Designing a minibinder against phosphoglycerate/bisphosphoglycerate mutase

The surface that this binder covers on its target, phosphoglycerate/bisphosphoglycerate mutase, is built mostly from helices and loops, with a small contribution from strands. The binder is a helical protein of 84 residues. All structures and changes in binding described here come from computation, not from measurement.

Target sequence: MPTIYYVRHGKTEWNALGRFQGLQDIPLNDLGRAEAVKAGDILRKLLAREGRDPFGLGFVTSPLIRARGTMELMRGALDLSPHDYSVDDRLREVGYGHWEGLTLAEMKAANPDVFAAREADKWSVAPPGGESYASATARLRDWYRSLRTSTVAVAHSGTARALMAVLGLQTAQAAASLRIEQGAVYVLGEGEMIKHG

Starting binder sequence: MSEEDIEELKNAVKAYAKGFAEPEEAEKVVKRVEDIDDAEELSSIFKEVFKKTGGTTIWVNDLIDAHGFNSDYDVSDFLAKLEQ

Here is the predicted structure of the unmutated complex.
């Protein structure tokens, strides 16, 4: 089973505002760029300690600009060509549909019935025009099965939640509240998740 | 409660207020908690905001994630005790 080195994209201005991004293509801010370099430094040290050659790893990212920007800065910190990675649409963030750009308070005000339904079943109930975590697990299971080598993946918080369920590392209920920090590297494999940084 | 735990509790209070309180009220809460180093006082403020907004703890980690606060402290257990 290949090891996954999972990195959540660095901060954007919408992170600073508490606004949910989903599929909206918001770029990294200055803090987010610094977090990407930090994650790269962490990964470099981790691979050195493991005796692993970065050239033997796959590098894949979500299509969203905040993930691609994070990957490019991380690769720079590893002394690798910044653009030599693949993009996989299956790693995109969970779609928030009509709730993209909103805070939780704004979501509750806009769609109180859907908001309440999602409170009761956060895993299966989708945002209006968006994607449930349950549906995201299907595309992430397909992605995981496609892996042939240990892989550095840059993606999102919601994507990580769905991936935990695919890997059997957490139940759907637990995964729906999973926190994934920016500026850290999560090593997924052998039935566990270990945060570095 | 360590200094790190106190800072993480502050972050949770700020994230929750920003997520559920009106913007002006949220800003007042954020400013109020910056000068507080006492866990019981922070917990009291959190309880006050929680009761005013009628929120649940299921969203706290989403708010922490949305704001990008880095934290090893899992506030979910703490918040579940406050709801009791």
């Amino acid at each position: 089973m290949p090891t996954i080195y999972y990195v959540r994209h660095g901060k954007t201005e919408w992170n600073a505002l508490g606004r949910f991004q989903g599929l909206q293509d918001i770029p990294l801010n200055d803090l987010g760029r610094a977090e990407a370099v930090k994650a790269g430094d962490i990964l470099r040290k981790l691979l050195a300690r493991e005796g692993r050659d970065p050239f033997g790893l796959g590098f894949v990212t979500s299509p969203l600009i905040r993930a691609r920007g994070t990957m490019e800065l991380m690769r720079g910190a590893l002394d690798l060509s910044p653009h030599d990675y693949s993009v996989d649409d299956r790693l995109r963030e969970v779609g928030y549909g009509h709730w993209e750009g909103l805070t939780l308070a704004e979501m509750k005000a806009a769609n109180p019935d859907v908001f309440a339904a999602r409170e009761a079943d956060k895993w299966s109930v989708a945002p209006p025009g968006g994607e449930s975590y349950a549906s995201a697990t299907a595309r992430l299971r397909d992605w995981y099965r496609s892996l042939r080598t240990s892989t550095v993946a840059v993606a999102h918080s919601g994507t990580a939640r769905a991936l935990m369920a695919v890997l059997g590392l957490q139940t759907a209920q637990a995964a729906a509240s999973l926190r994934i920090e920016q500026g850290a590297v999560y090593v997924l494999g052998e039935g566990e998740m270990i945060k570095h940084g | 409660m360590s200094e790190e735990d106190i800072e993480e509790l502050k972050n949770a209070v700020k994230a929750y207020a920003k997520g559920f309180a009106e913007p002006e009220e949220a800003e007042k809460v954020v400013k109020r908690v910056e000068d507080i180093d006492d866990a019981e006082e922070l917990s009291s403020i959190f309880k006050e905001v929680f009761k005013k907004t009628g929120g649940t703890t299921i969203w706290v980690n989403d708010l922490i994630d949305a704001h990008g606060f880095n934290s090893d402290y899992d506030v979910s257990d703490f918040l579940a005790k406050l709801e009791q």

Each design is made from, and compared with, the incumbent, meaning the best design so far. Edits and numbered helices always belong to the binder.

1. Q: The starting binder has no reliable modelled placement on the target, so A66, in helix 4, has no assignable contacts. How would you describe the impact of A66→W on binding?

A: Negative, the prediction says. Replacing a methyl group with a bulky indole leaves the placement unresolved, so there are no contacts to explain the decline.

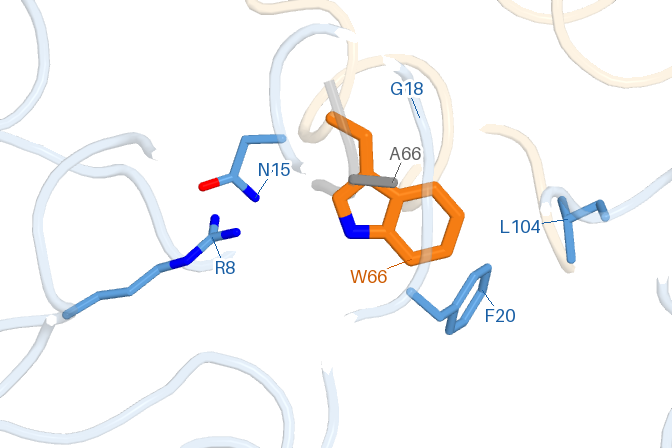
A66→W, with the old side chain in gray, the new one in orange, and target residues R8, N15, G18, F20 and L104 in blue. Throughout, dashed lines are the polar contacts of just the one model drawn; only those that persist from model to model count as bonds in the text.

2. Q: This design combines W59→Y and D65→Y in helix 4 with G68→S in the following loop, all at positions without known partners. Does the combination hurt binding?

A: Yes, predicted binding suffers. The binder still has no settled position, and the effects of the three edits cannot be separated.

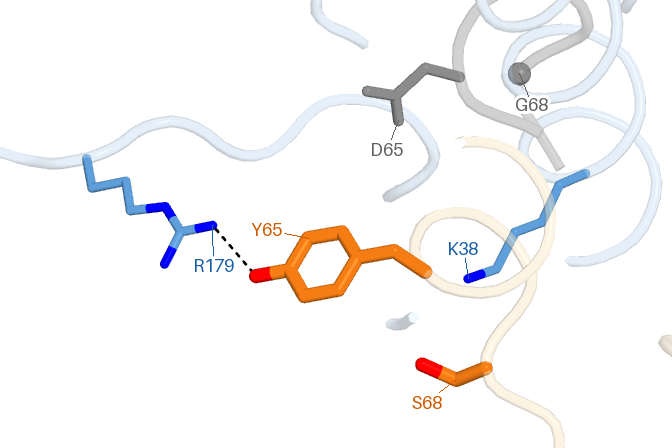
D65→Y and G68→S with target K38 and R179, the old binder overlaid on the new pose.

3. Q: D72 sits in helix 5, its contacts undetermined. What consequence does D72→P have for binding?

A: Binding is expected to weaken. Proline removes a charge and restricts the backbone, but without a dependable model of the complex, either cause is a guess.

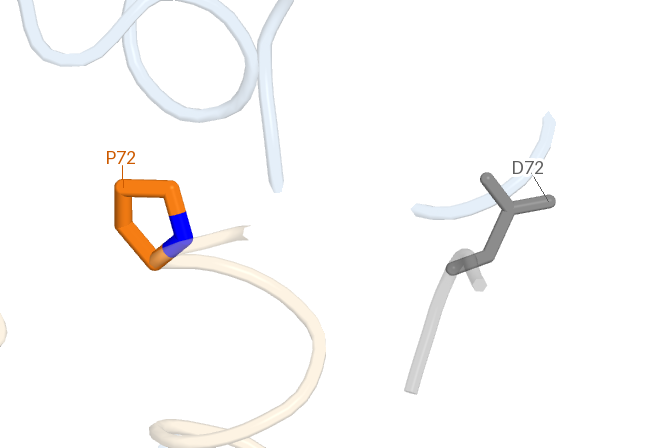
D72→P, with the old binder overlaid on the new pose and no target residue near enough to draw.

4. Q: D62→E keeps the negative charge but lengthens a helix 4 side chain whose partners are unknown. Is this design worth pursuing?

A: No, it is predicted to bind worse. The docking remains uncertain, though the result suggests that preserving charge does not make an edit harmless.

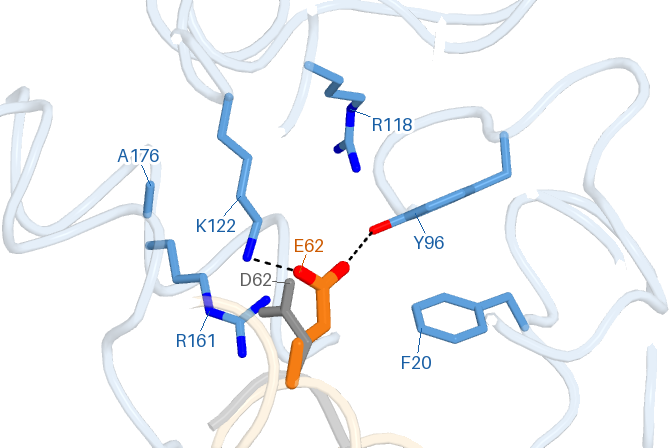
D62→E among target F20, Y96, R118, K122, R161 and A176.

5. Q: T53→W in helix 3, I58→Y in helix 4 and D72→Y in helix 5 put aromatic rings at positions with no established contacts. How would you describe their joint impact?

A: Most likely negative, by computation. The added ring surface yields no clear binding mode, and no single edit can be blamed.

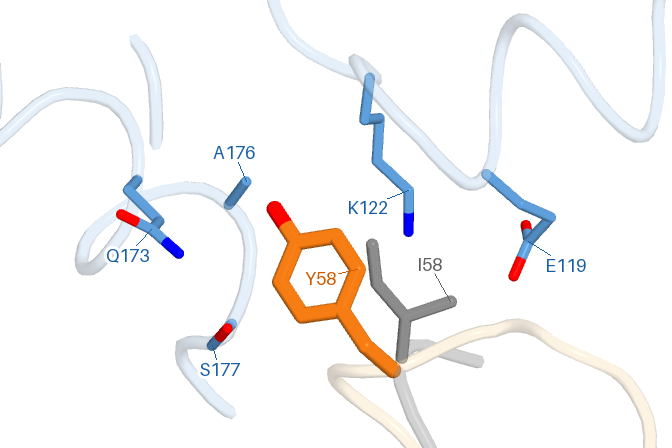
I58→Y with target E119, K122, Q173, A176 and S177.

6. Q: F20→N makes a helix 1 position polar, while N61→D and D65→Q move a negative charge one turn along helix 4. None of the old residues has defined contacts. Do these edits hurt binding?

A: Yes, modelled binding declines. The complex stays unresolved, so the cost could come from the lost ring, the shifted charge or both.

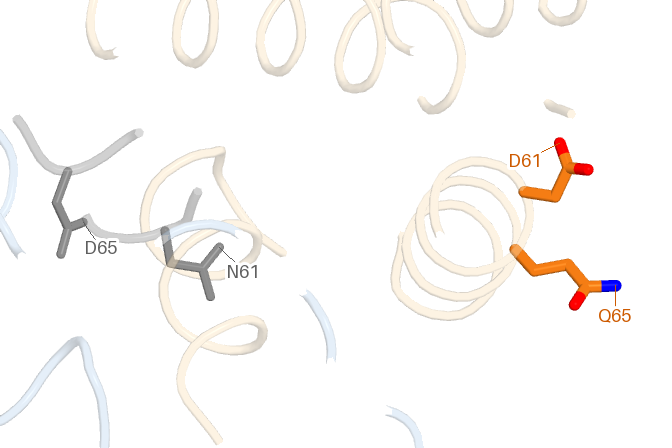
D65→Q and N61→D, with the old binder superposed on the new pose and no target residue within drawing range.

7. Q: Y73, in helix 5, has no identifiable partner. What consequence does Y73→Q, which trades its ring for a flexible amide, have for binding?

A: Predicted binding becomes weaker. The binder's position is still in doubt, and the cause remains open.

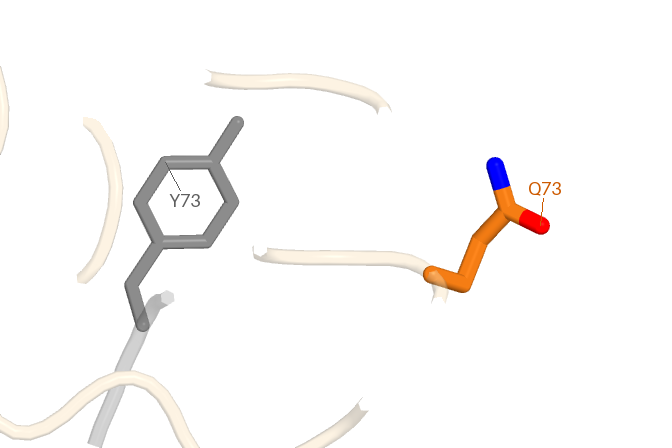
Y73→Q, with the old binder laid over the new pose and no target residue close enough to show.

8. Q: D62→G removes the side chain from this helix 4 position, whose contacts remain unknown. Is the design worth pursuing?

A: No, it is expected to bind worse, again with no trustworthy placement. Since both glutamate and glycine fall short, the position may need aspartate's particular combination of charge and reach. The starting binder remains the incumbent.

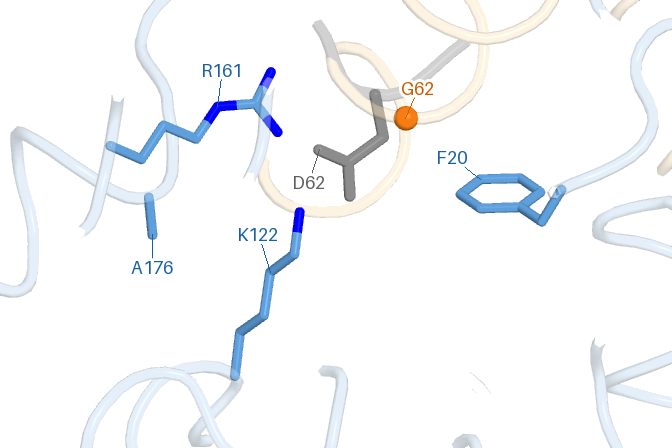
D62→G with target F20, K122, R161 and A176.

9. Q: D74→W replaces an acid in helix 5, also without assignable contacts, with a large aromatic residue. How would you describe its impact?

A: Strongly positive, the prediction says, and this design becomes the incumbent. The binder now has a defined position, yet W74 makes no consistent contact with the target. The benefit may be indirect, perhaps through the binder's own packing or the removal of a charge.

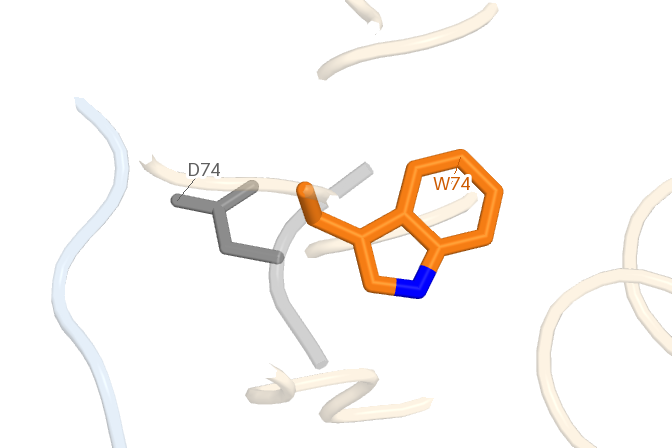
D74→W, with the old binder overlaid on the new pose and no target residue near enough to draw.

10. Q: G68, in the loop after helix 4, hydrogen bonds through its backbone to target K11. Does G68→S alone hurt binding?

A: Yes, predicted binding suffers badly. S68 keeps that bond, rests against target K11 and adds hydrogen bonds to target R8, N15 and Q182. Binder D62 also meets target F20, and binder D72 forms a salt bridge with target R179. These gains do not explain the loss. The loop may need a backbone shape that glycine adopts more easily.

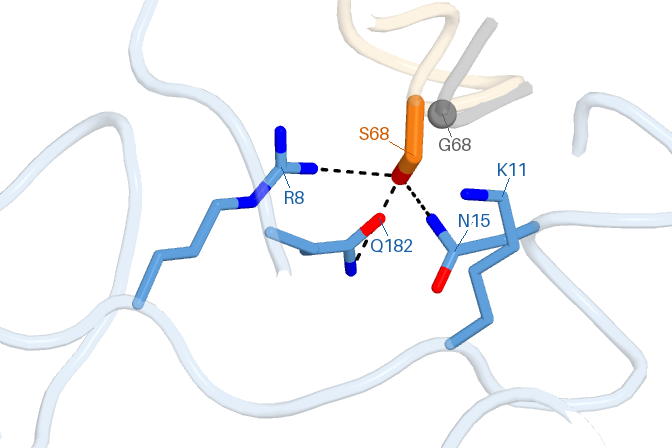
G68→S with target R8, K11, N15 and Q182.

11. Q: Binder F20, in helix 1, lies against target L104, A105 and K108. What consequence does F20→Y have for binding?

A: Computed binding weakens. Of those partners, Y20 retains only L104. The added hydroxyl probably fits poorly against this largely nonpolar patch and displaces the ring.

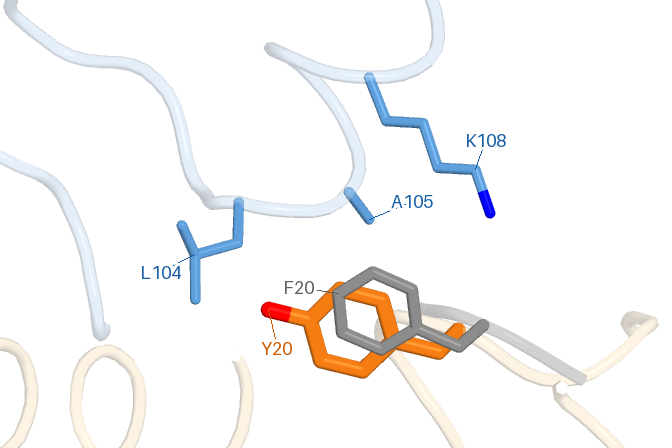
F20→Y beside target L104, A105 and K108.

12. Q: G19, in helix 1, only grazes target A105. Is G19→Q worth pursuing?

A: Yes, it is predicted to bind better, and it joins W74 in the new incumbent. Q19 leans on target T103 and hydrogen bonds to the backbone of target L104 and A105. Its amide plausibly helps by satisfying exposed backbone groups at the start of a target helix.

Elsewhere, binder N61 gains a hydrogen bond to target R179, and binder H67 bonds to the backbone of target N15 and touches target L17. Binder W59 stops packing against target E119, and binder N70 loses its bond to the backbone of target Q182.

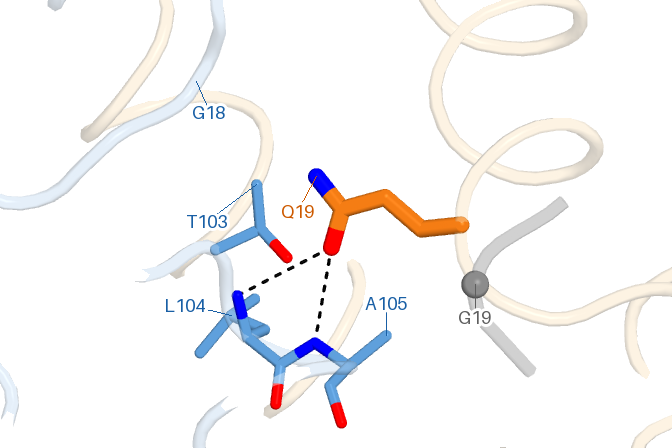
G19→Q with target G18, T103, L104 and A105.

13. Q: V75, in helix 5, rests against target R179. How would you describe the impact of V75→N?

A: Negligible, according to the prediction, so the incumbent stands. N75 has no lasting target contact, while binder N61 now packs against target S177 and binder N70 regains its bond to the backbone of target Q182. Either the valine contributes little or these shifts compensate.

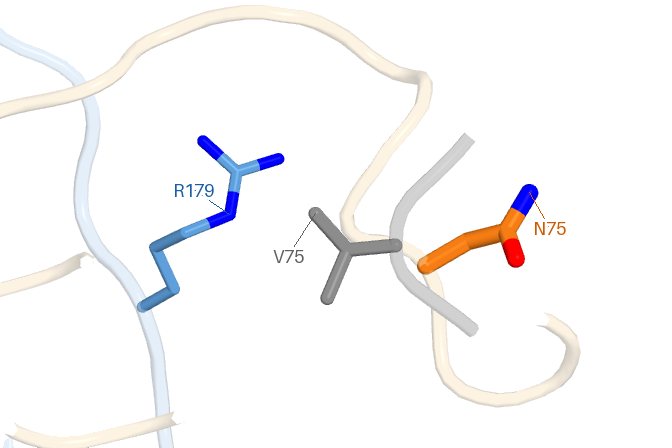
V75→N near target R179.

14. Q: N61, in helix 4, hydrogen bonds to the backbone of target S177, and both bonds to and lies against target R179. Does N61→Q hurt binding?

A: Yes, binding is expected to suffer. Q61 merely brushes target S177. Binder D62 loses its salt bridge to target R161, and binder H67 leaves target L17. New links from binder N70 to target R179 and Q182, and from binder D72 to target R179, apparently fail to compensate. The extra methylene likely carries the amide past its partners.

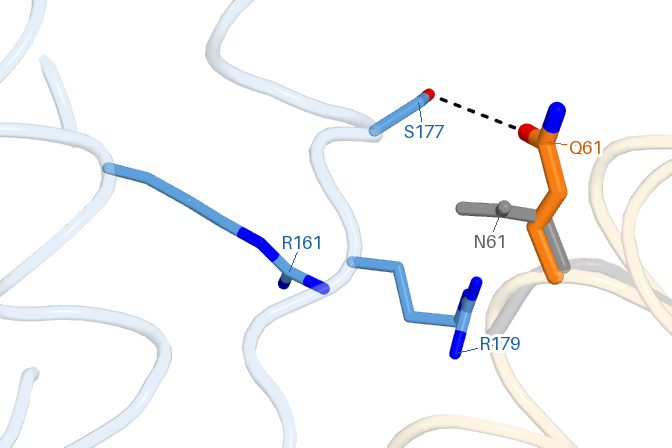
N61→Q with target R161, S177 and R179.

15. Q: In helix 4, I58 packs against target E119, while W59 hydrogen bonds to that glutamate and lies against target K108 and F115. In helix 5, D72 forms a salt bridge with target K195 and bonds through its backbone to target E181, whose negative charge is close to its own. What consequence do I58→S, W59→V and D72→G have together?

A: Predicted binding becomes stronger, and all three edits enter the incumbent. S58 hydrogen bonds to target E119 and K122, V59 keeps the contact with target F115, and G72 keeps the backbone bond to target E181. Binder D65 now packs against target R179, although binder D62 sits near the like charge of target E119 and binder A66 leaves target G18.

A hydroxyl may suit the charged patch better than isoleucine does, and glycine may relieve repulsion, but this design isolates neither effect.

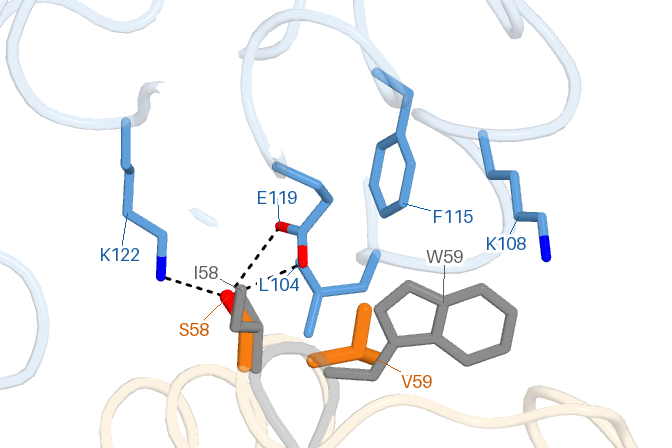
W59→V and I58→S with target L104, K108, F115, E119 and K122.

16. Q: V75 of helix 5 still rests against target R179. Is V75→N worth pursuing in this new background?

A: Not for binding, which is predicted to stay about the same, so valine is kept. N75 only skims target R179. Binder W74 gains a backbone hydrogen bond to that arginine and binder A66 regains target G18, while binder G72 loses its bond to target E181. The valine contact again appears dispensable.

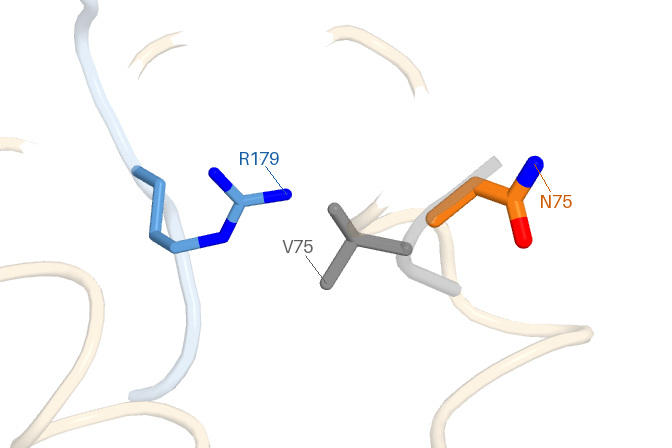
V75→N beside target R179.

17. Q: L63, within helix 4, makes only glancing contact with target L104. How would you describe the impact of L63→P?

A: Severely negative, by computation. The binder can no longer be placed reliably. Proline lacks the backbone NH needed for helical hydrogen bonding, so it probably distorts the helix that presents binder N61, D62 and D65.

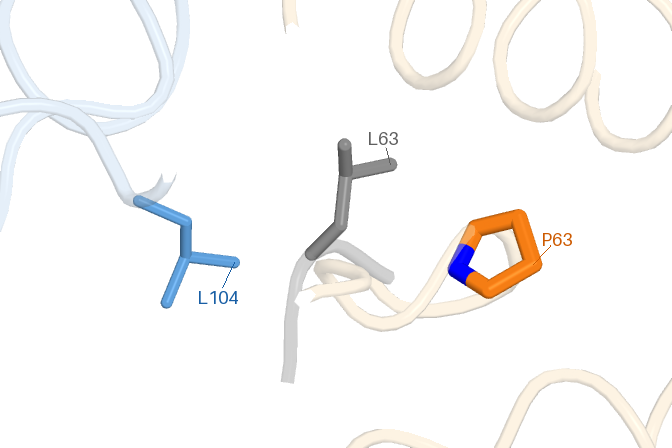
L63→P with target L104, the variant overlaid on the earlier design's pose.

18. Q: D65, in helix 4, forms salt bridges with target R8 and R161, hydrogen bonds to target S157 and lies against target R179. Its backbone also bonds to target R8. Does D65→F hurt binding?

A: Yes, modelled binding suffers. F65 keeps the backbone bond and nestles among target F20, S157, R161 and R179, but the salt bridges and side-chain hydrogen bond disappear. Binder A66 regains target G18, while target E119 loses both its bond to binder S58 and its unfavorable closeness to binder D62. Ring packing probably cannot replace charge pairing in this arginine-rich site.

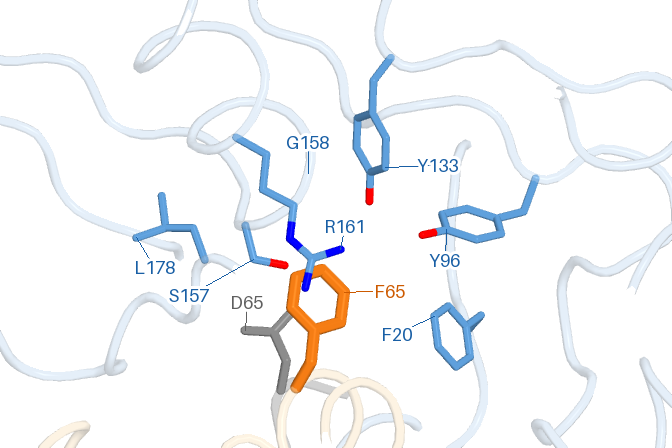
D65→F among target F20, Y96, Y133, S157, G158, R161 and L178.

The best design overall is design 15, which carries G19→Q, I58→S, W59→V, D72→G and D74→W. It is predicted to bind far better than the starting binder, and its interface is modelled with confidence.

Final binder sequence: MSEEDIEELKNAVKAYAKQFAEPEEAEKVVKRVEDIDDAEELSSIFKEVFKKTGGTTSVVNDLIDAHGFNSGYWVSDFLAKLEQ

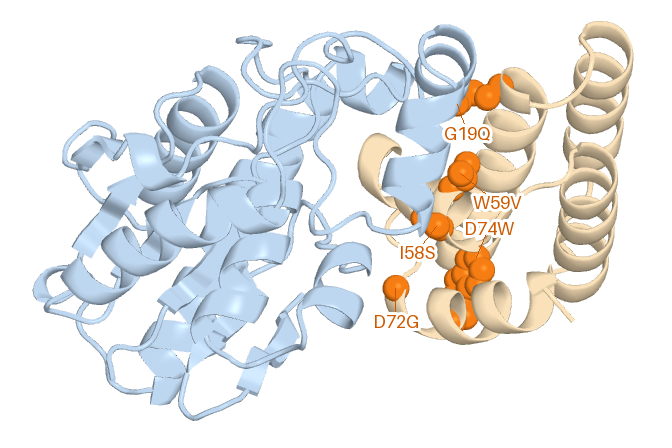
The whole final complex, with the target in pale blue, the binder in pale orange, and side chains that differ from the start as orange spheres.

The predictions favor an intact helix 4 that presents short polar side chains to the target's basic residues. Binder D65 pairs with target R8 and R161, binder D62 pairs with target K122 and R161, and binder N61 hydrogen bonds to target S177 and R179. Nearby, binder T56 and S58 bond to target E119, and binder V59 meets target F115, although S58, V59 and G72 are supported only as a set.

On helix 1, the predictions favor glutamine at 19 for the backbone of target L104 and A105, and phenylalanine at 20 to pack against those residues. Binder A66, H67 and G68 extend the hydrogen bonding to target K11, N15 and A16. Tryptophan is much preferred to aspartate at binder position 74 despite lacking a steady target contact, while position 75 accepts valine or asparagine.

The binder edits to avoid, on these predictions, are proline within helix 4, serine at 68, longer side chains at 61 or 62, glycine at 62, tyrosine at 20 and an aromatic ring in place of the acid at 65.